The target was a putative transcriptional regulator from Phaeobacter italicus.

Target sequence: MHHDNQAEIKDRLVDIKTVCATLARSRASIYRDIERGDFPRPTKLGHSSRWRLSDLNKIIDPDFPMAA

Starting nanobody, numbered sequentially along its chain: QVQLVESGGGLVQAGASLRLSCAASGSTGGYRVASMGWYRQAPGKQRELVAAINAGDGTTNYADSVKGRFTISRDRAKNMVYLQMNSLKPEDTAVYYCNFPLINEYTLEDSWGQGTQVTVSS

This is the structural model for those sequences.
């Protein structure tokens, strides 16, 4: 099987729209937490801000009550 | 992996209330649940966010059209997510879906229920 390595293996970068939808948070609240040091800072891609999924995964509560 | 089952929909008149429930079961398979949300889709329209709650800190987010009328909540012990819908209007008529975004280091996926119909007659 040939993979598109950039799509599958690369730690995906997601934009602010995806971050907001995934975390159910507003843009303003995310940037406020970045200023406080409570949220990962984005990587700049030109003038776009992008976040790594691995960074987002670190801040998501691992103790959601469903069985793993 | 994660199974979501919505319930609580029905046919009601404008001004009535309904409470939707989303029962979650199964395994996240090593993914983390990022948030829990309700979306809706009316015939011929795109699916839209109604309400969502962050799985970690419990922060809520609502569509402007439902603010003040709808309340999302969760019961972590029972793996339940609820949507209390008050002051229902005909434009709230839609199939309501429960959605859990799942994330790990490399992948973002969604888990969706099959939906529950809400019909609000004038």
């Amino acid at each position: 099987m040939h993979h598109d390595n950039q799509a599958e293996i690369k730690d995906r970068l997601v934009d602010i729209k995806t971050v907001c939808a995934t975390l159910a948070r507003s843009r303003a609240s995310i940037y406020r937490d970045i200023e406080r040091g409570d949220f990962p800072r984005p990587t700049k891609l030109g003038h776009s801000s992008r976040w790594r999924l691995s960074d987002l995964n670190k801040i998501i509560d691992p103790d959601f009550p469903m069985a793993a | 992996q994660v199974q979501l089952v919505e319930s609580g929909g029905g046919l009601v008149q404008a001004g009535a209330s309904l409470r939707l429930s989303c029962a979650a079961s199964g395994s996240t398979g090593g993914y983390r649940v990022a948030s829990m949300g309700w979306y809706r889709q009316a015939p011929g329209k795109q699916r839209e966010l109604v309400a969502a709650i962050n799985a970690g800190d419990g922060t809520t987010n609502y569509a402007d059209s439902v603010k003040g009328r709808f309340t999302i909540s969760r019961d972590r012990a029972k793996n339940m997510v609820y949507l209390q819908m008050n002051s229902l209007k005909p434009e709230d008529t839609a199939v309501y879906y429960c959605n859990f975004p799942l994330i790990n280091e490399y992948t973002l996926e969604d888990s969706w229920g099959q939906g529950t119909q809400v019909t609000v007659s004038s």

All structures and outcomes here were computed predictions, and none was checked by experiment.

## Step 1: G56K, I103L, L108I

In the starting binder, G56 in CDR2 grazed target D61. In CDR3, I103 lay against target L53 and I60, and L108 against target T22.

The variant was superior by the score and became the parent sequence. L103 added target L56 and N57 to the old contacts, I108 added target L53, and K56 rested against target D61, which also formed a salt bridge with binder R76. Binder A55 gained target F64. Moving the side-chain branch points may have improved the fit to the target's helix, though no single mutation could be credited.

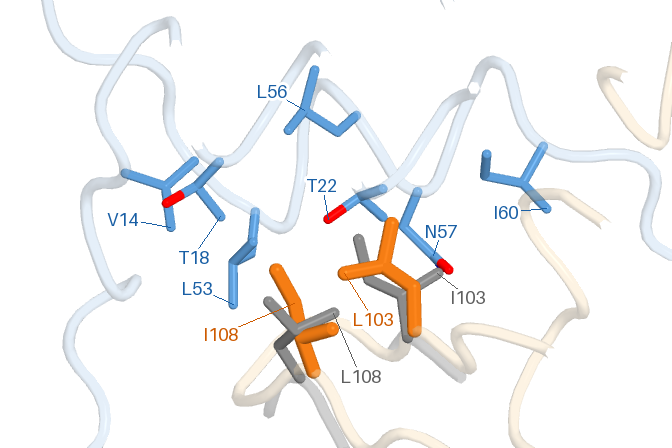
I103L and L108I near target T22, L53, L56 and I60, with old side chains gray, new ones orange and target residues blue. Here and below, any dashes link polar atoms that lie close in one sampled model; the discussion ignores those that don't recur across predictions.

## Step 2: G26H, R32G, L103F

In CDR1, G26 brushed the target's C-terminal tail, while R32 hydrogen-bonded to the backbone of target N57 and I60 and leaned on P62. Binder L103 covered target L53, L56, N57 and I60.

By the score, this combination was far inferior and was discarded. No reliable binding pose emerged. Glycine could not supply arginine's side-chain bonds, and phenylalanine may have been too bulky.

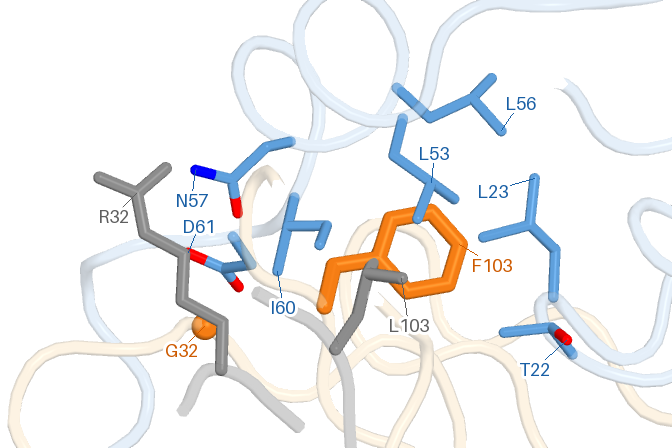
L103F and R32G with target L53, L56, N57 and I60.

## Step 3: R32K, T59A

Lysine replaced the binder arginine that held the backbone of target N57 and I60. T59 in CDR2 had only skimmed target A24.

The score was about level, so the parent sequence stayed. K32 kept the bond to target N57 and the surrounding packing, but lost the bond to I60. A long, positively charged hydrogen-bond donor seemed sufficient here.

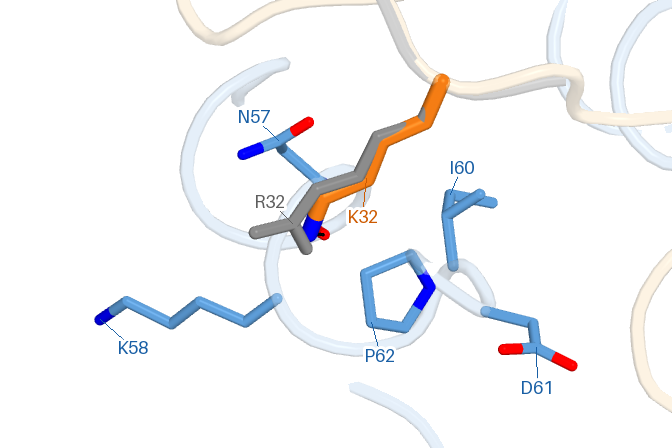
R32K beside target N57, I60 and P62.

## Step 4: V33L, K56Y

Binder V33 in CDR1 sat against target F64, and binder K56 against target D61.

This pair was roughly equivalent by the score and was not kept. Y56 lay against target R25, F39 and I59 and hydrogen-bonded to D33 and the D38 backbone. However, binder L33 left target F64, binder N54 lost its hydrogen bond, and binder L103 lost some packing. Gains and losses plausibly cancelled.

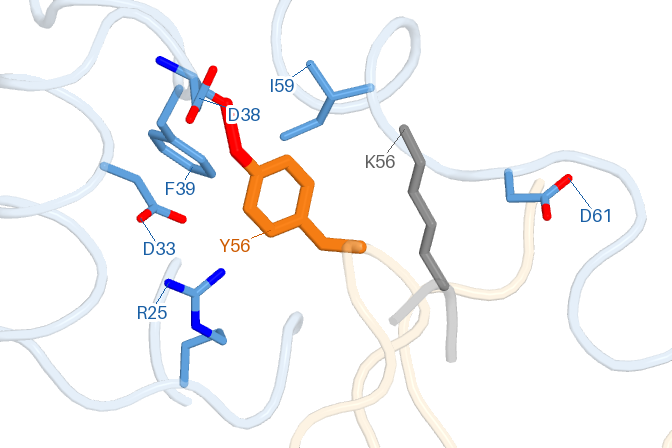
K56Y among target R25, D33, D38, F39 and I59.

## Step 5: T28I, R32T, Y106W

Binder T28 in CDR1 had slight contact with target M66, as did Y106 in CDR3 with target R12 and L53. Binder R32 gripped the target backbone at N57 and I60.

The result was far inferior by the score and was dropped. The complex could not be placed with confidence. Threonine was probably too short to replace arginine, although the other mutations may have contributed.

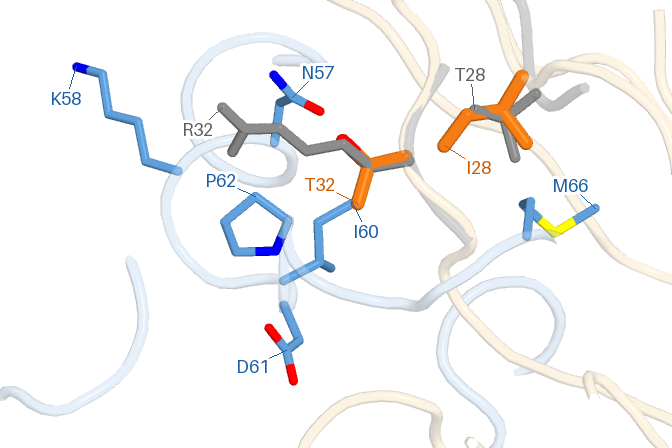
R32T and T28I with target N57, I60, P62 and M66.

## Step 6: N104R, E105F

In CDR3, N104 lightly touched target L53 and N57, and E105 rested on target S54.

The parent sequence remained, as the variant was far inferior by the score. Without a dependable pose, contacts could not explain the loss. The loop's more positive charge or added bulk might have been responsible.

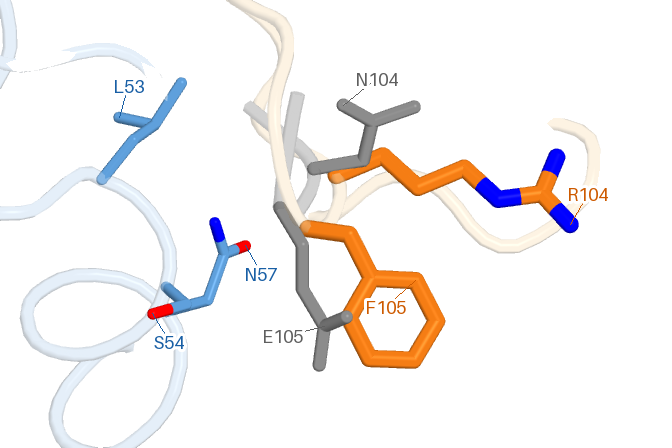
E105F and N104R near target L53, S54 and N57.

## Step 7: R32W, A55L

Binder R32 bonded to the backbone of target N57 and I60, and the small A55 in CDR2 lay against target F64.

These mutations proved far inferior by the score and were rejected. No convincing pose was found. A rigid tryptophan probably could not reproduce arginine's bonds, and leucine may have crowded target F64.

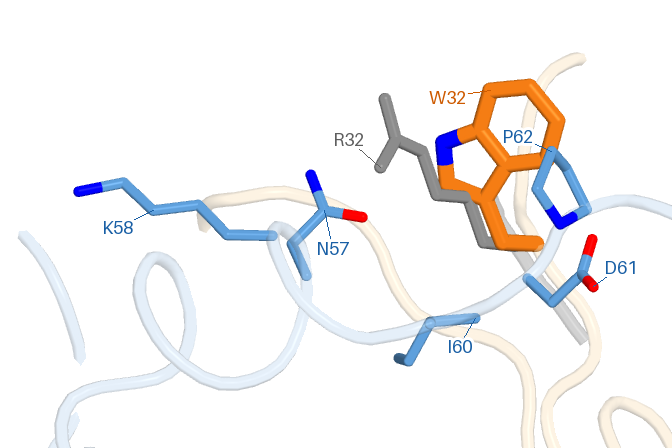
R32W beside target N57, I60 and P62.

## Step 8: M36E, I108L

M36 in CDR1 touched target F64. Binder I108, here returned to its starting leucine, touched target T22 and L53.

The variant was inferior by the score and was set aside. E36 still met target F64, but L108 kept only target L53. Binder R76 lost its salt bridge, and binder L103 lost target L53. A carboxylate beside a nonpolar ring was a likely cost, though the reversion could also have mattered.

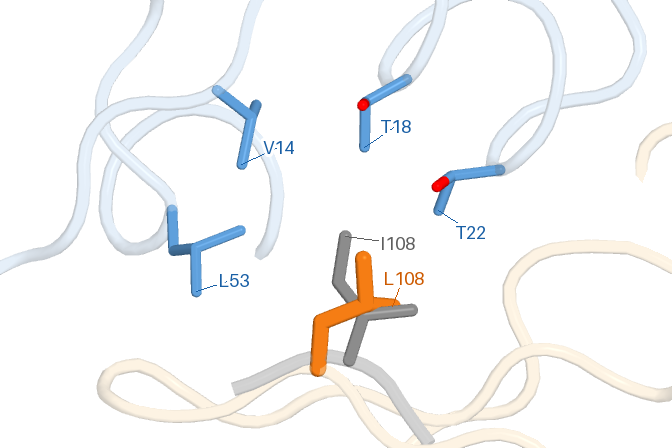
I108L with target V14, T18, T22 and L53.

## Step 9: V33G, L103V

Both mutations shortened nonpolar binder side chains: V33, against target F64, and L103, against target L53, L56, N57 and I60.

Far inferior by the score, this design was not carried forward. It had no trustworthy pose. Trimming both residues may have left gaps at separate hydrophobic patches.

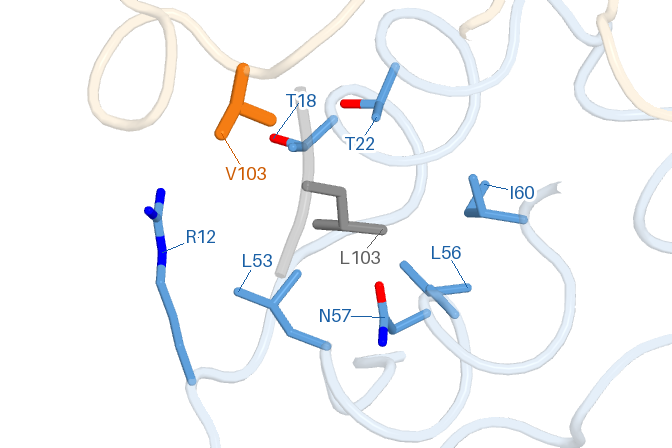
L103V, with the variant laid onto the earlier design's pose, near target L53, L56, N57 and I60.

## Step 10: V33Y, N54I, Y106D

Binder V33 contacted target F64, N54 in CDR2 hydrogen-bonded to the backbone of target L23, and binder Y106 grazed target R12 and L53.

The score placed this variant as far inferior, leaving the parent sequence unchanged. Its pose was uncertain. Isoleucine could not make asparagine's side-chain bond, but tyrosine's bulk or aspartate's charge might equally have hurt.

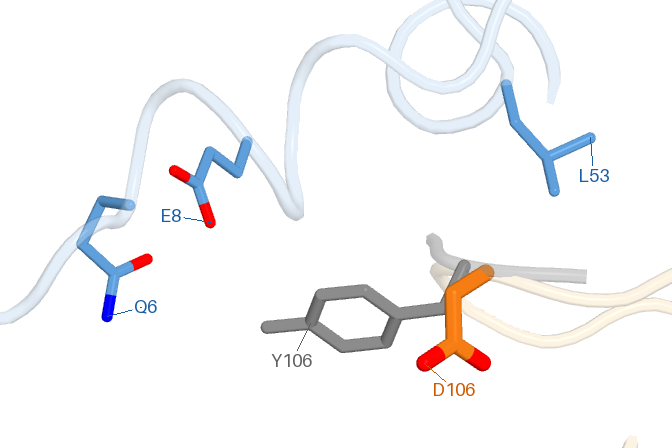
Y106D near target Q6, E8 and L53.

## Step 11: G26N, T28Y, R32M

In CDR1, G26 and T28 brushed the target's tail around M66, while R32 held the backbone of target N57 and I60.

This set was far inferior by the score and was discarded. No reliable complex emerged. Methionine offered length without a charge or hydrogen-bond donor, suggesting that packing alone was insufficient at position 32, though the accompanying mutations clouded that inference.

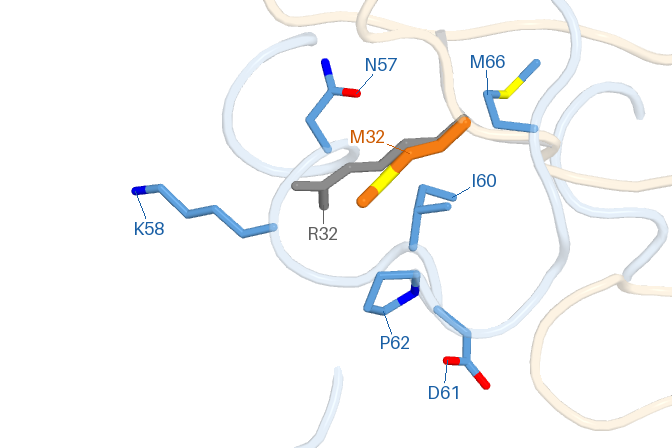
R32M with target N57, I60 and P62.

## Step 12: A55G, L103F, T107I

Binder A55 met target F64, and binder L103 spanned target L53, L56, N57 and I60. T107 in CDR3 only skimmed target R12 and L53.

The parent sequence was retained over a variant far inferior by the score. The pose was unresolved. As in step 2, phenylalanine may have overfilled its site, but it was not tested alone.

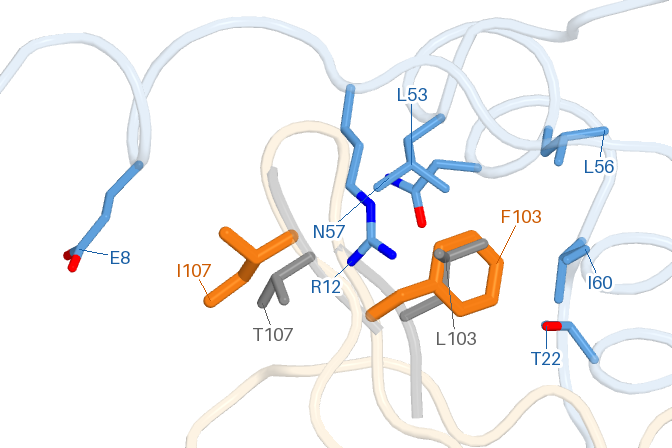
L103F and T107I near target R12, L53, N57 and I60.

## Step 13: T28P, N54D

Binder T28 had marginal contact with target M66, and binder N54 bonded to the backbone of target L23.

This pair was superior by the score and became the parent sequence. D54 traded the backbone bond for a salt bridge with target R25, while P28 made no lasting contact. Binder V33 and M36 gained target P65, and binder I53 gained target F64, although binder K56 and R76 let go of target D61. Charge pairing was the likeliest benefit, but proline might also have helped by stiffening CDR1.

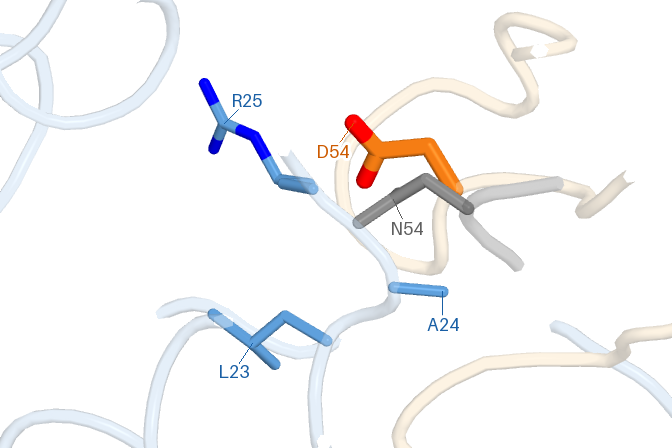
N54D beside target L23, A24 and R25.

## Step 14: D54S, P101F, E105F

Binder D54 paired with target R25. In CDR3, P101 lay on target T22 and E105 on target S54.

By the score the variant was far inferior, and it was dropped. F101 added target A21 and F105 added target N57, but S54 merely brushed target L23 and A24. The recently gained contacts with target F64 and P65 also disappeared. Losing these and the salt bridge probably outweighed the new aromatic packing.

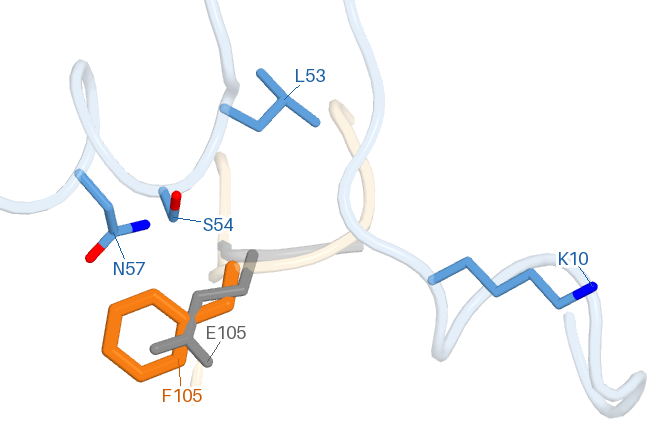
E105F near target K10, L53, S54 and N57.

## Step 15: M36A, P101W

Binder M36 lay against target F64 and P65, and binder P101 against target T22.

The design was far superior by the score and took over as the parent sequence. W101 covered target A21 and T22 and hydrogen-bonded to the A21 backbone, while binder A36 kept target F64. Binder A55 gained a backbone-to-backbone hydrogen bond with target D61. Tryptophan probably suited the site by combining a broad ring with a donor that phenylalanine lacks. Alanine may also have made room for the target's tail, and the two effects were not separated.

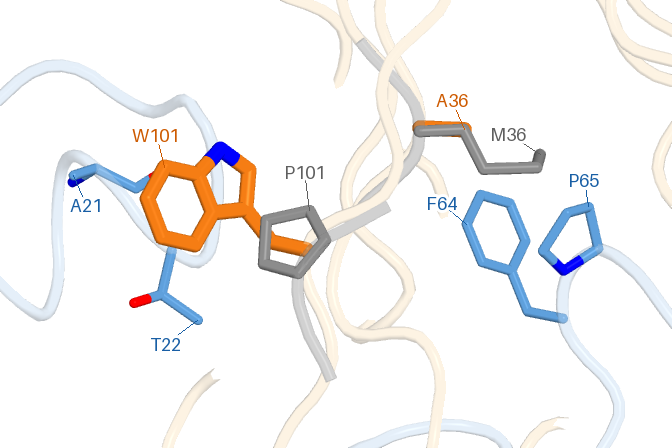
P101W and M36A with target A21, T22, F64 and P65.

## Step 16: S35D, L103R, I108T

S35 in CDR1 bonded to the backbone of target T22 and touched L23. Binder L103 rested on target N57 and I60, and binder I108 on target L53.

This variant was rejected as far inferior by the score. It gave no dependable pose. Burying new charges at closely packed sites was probably costly, and threonine offered target L53 less nonpolar surface.

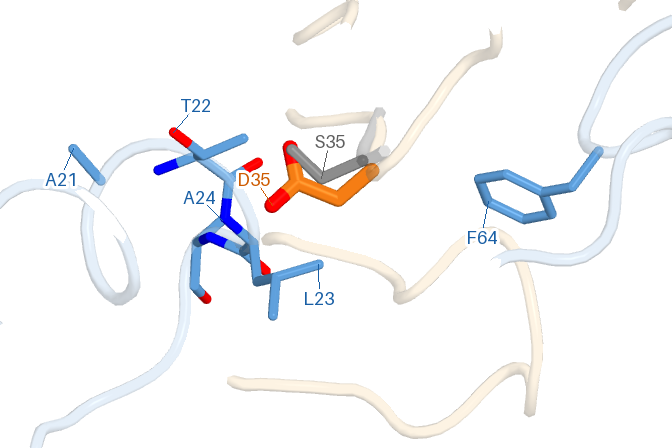
S35D, with the variant laid onto the earlier design's pose, near target T22, L23 and F64.

## Step 17: A34V, E105S

A34 in CDR1 sat against target T22, and binder E105 against target S54.

The outcome was far inferior by the score, and the parent sequence stood. No pose was convincing. Valine may have crowded target T22, or the glutamate may have mattered more than its modest contact suggested.

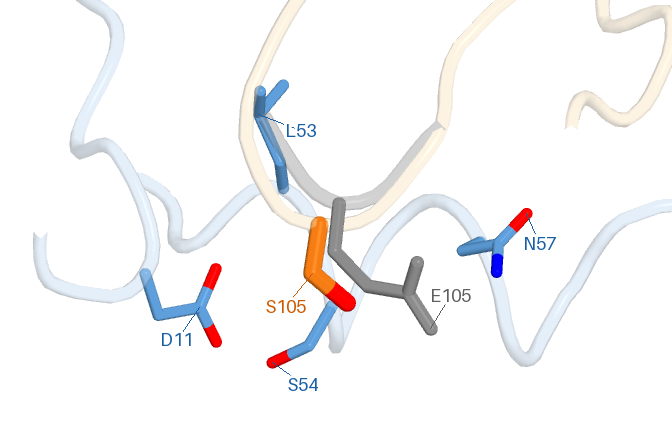
E105S near target D11, L53, S54 and N57.

## Step 18: A55S, D57G

Binder A55 touched target F64 and shared a backbone hydrogen bond with target D61. D57 in CDR2 lay near the likewise negative target D33.

The pair was inferior by the score and was not kept. S55 bonded to the target D61 backbone but no longer met F64, and binder G57 had no stable contact. Binder D54 lost its salt bridge with target R25. A more flexible CDR2 may have cost more than removing the repulsion gained.

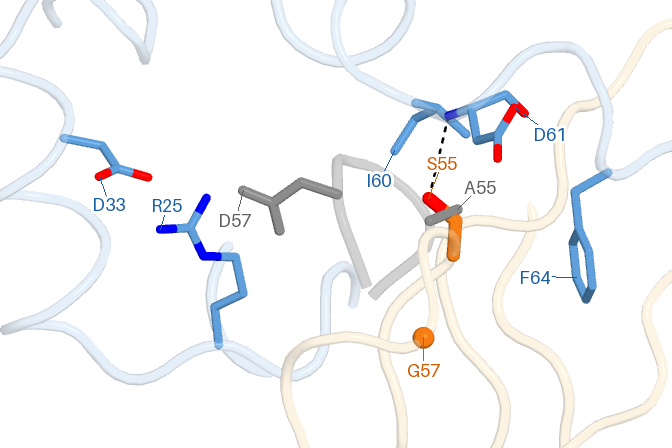
A55S and D57G with target R25, D33, D61 and F64.

## The best design and what the predictions favored

The best design came from step 15 and carried T28P, M36A, N54D, G56K, P101W, I103L and L108I. It was far superior to the start by the score, with a confidently predicted interface.

Final sequence: QVQLVESGGGLVQAGASLRLSCAASGSPGGYRVASAGWYRQAPGKQRELVAAIDAKDGTTNYADSVKGRFTISRDRAKNMVYLQMNSLKPEDTAVYYCNFWLLNEYTIEDSWGQGTQVTVSS

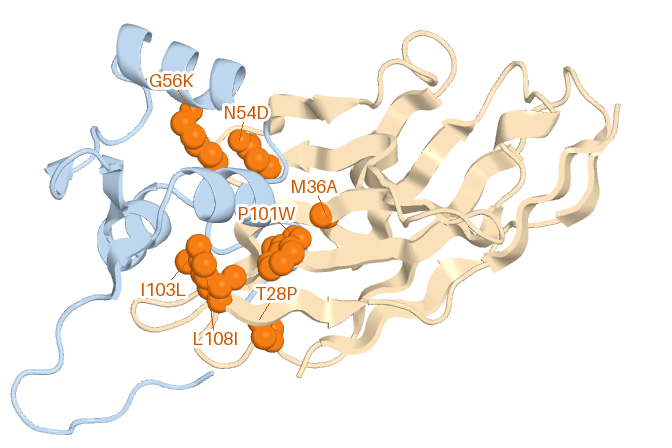
The whole final complex, with the target pale blue, the binder pale orange and side chains that differ from the start as orange spheres.

Because mutations came in groups, each positional preference was an inference. Along target A21 to R25, the predictions favored a binder with tryptophan at 101, small residues at 34 and 35, and aspartate at 54 to pair with the arginine. Along target L53 to I60, they favored a long, positive donor at binder 32, leucine at 103, isoleucine at 108 and a retained glutamate at 105.

The target's F64, P65 and M66 were best met by nonpolar binder residues, including V33, A36, I53, A55 and F100, with help from the framework. In the final model, binder K56 and R76 added salt bridges to target D33 and D61 respectively, although tyrosine had been tolerated at 56.

The predictions disfavored binders that lost the positive charge at 32 or the salt bridge at 54, placed charges at 35, 36 or 103, enlarged 34, or replaced the alanine at 55. At 33 and 103 they favored keeping a medium-sized aliphatic side chain over shortening it or introducing an aromatic ring.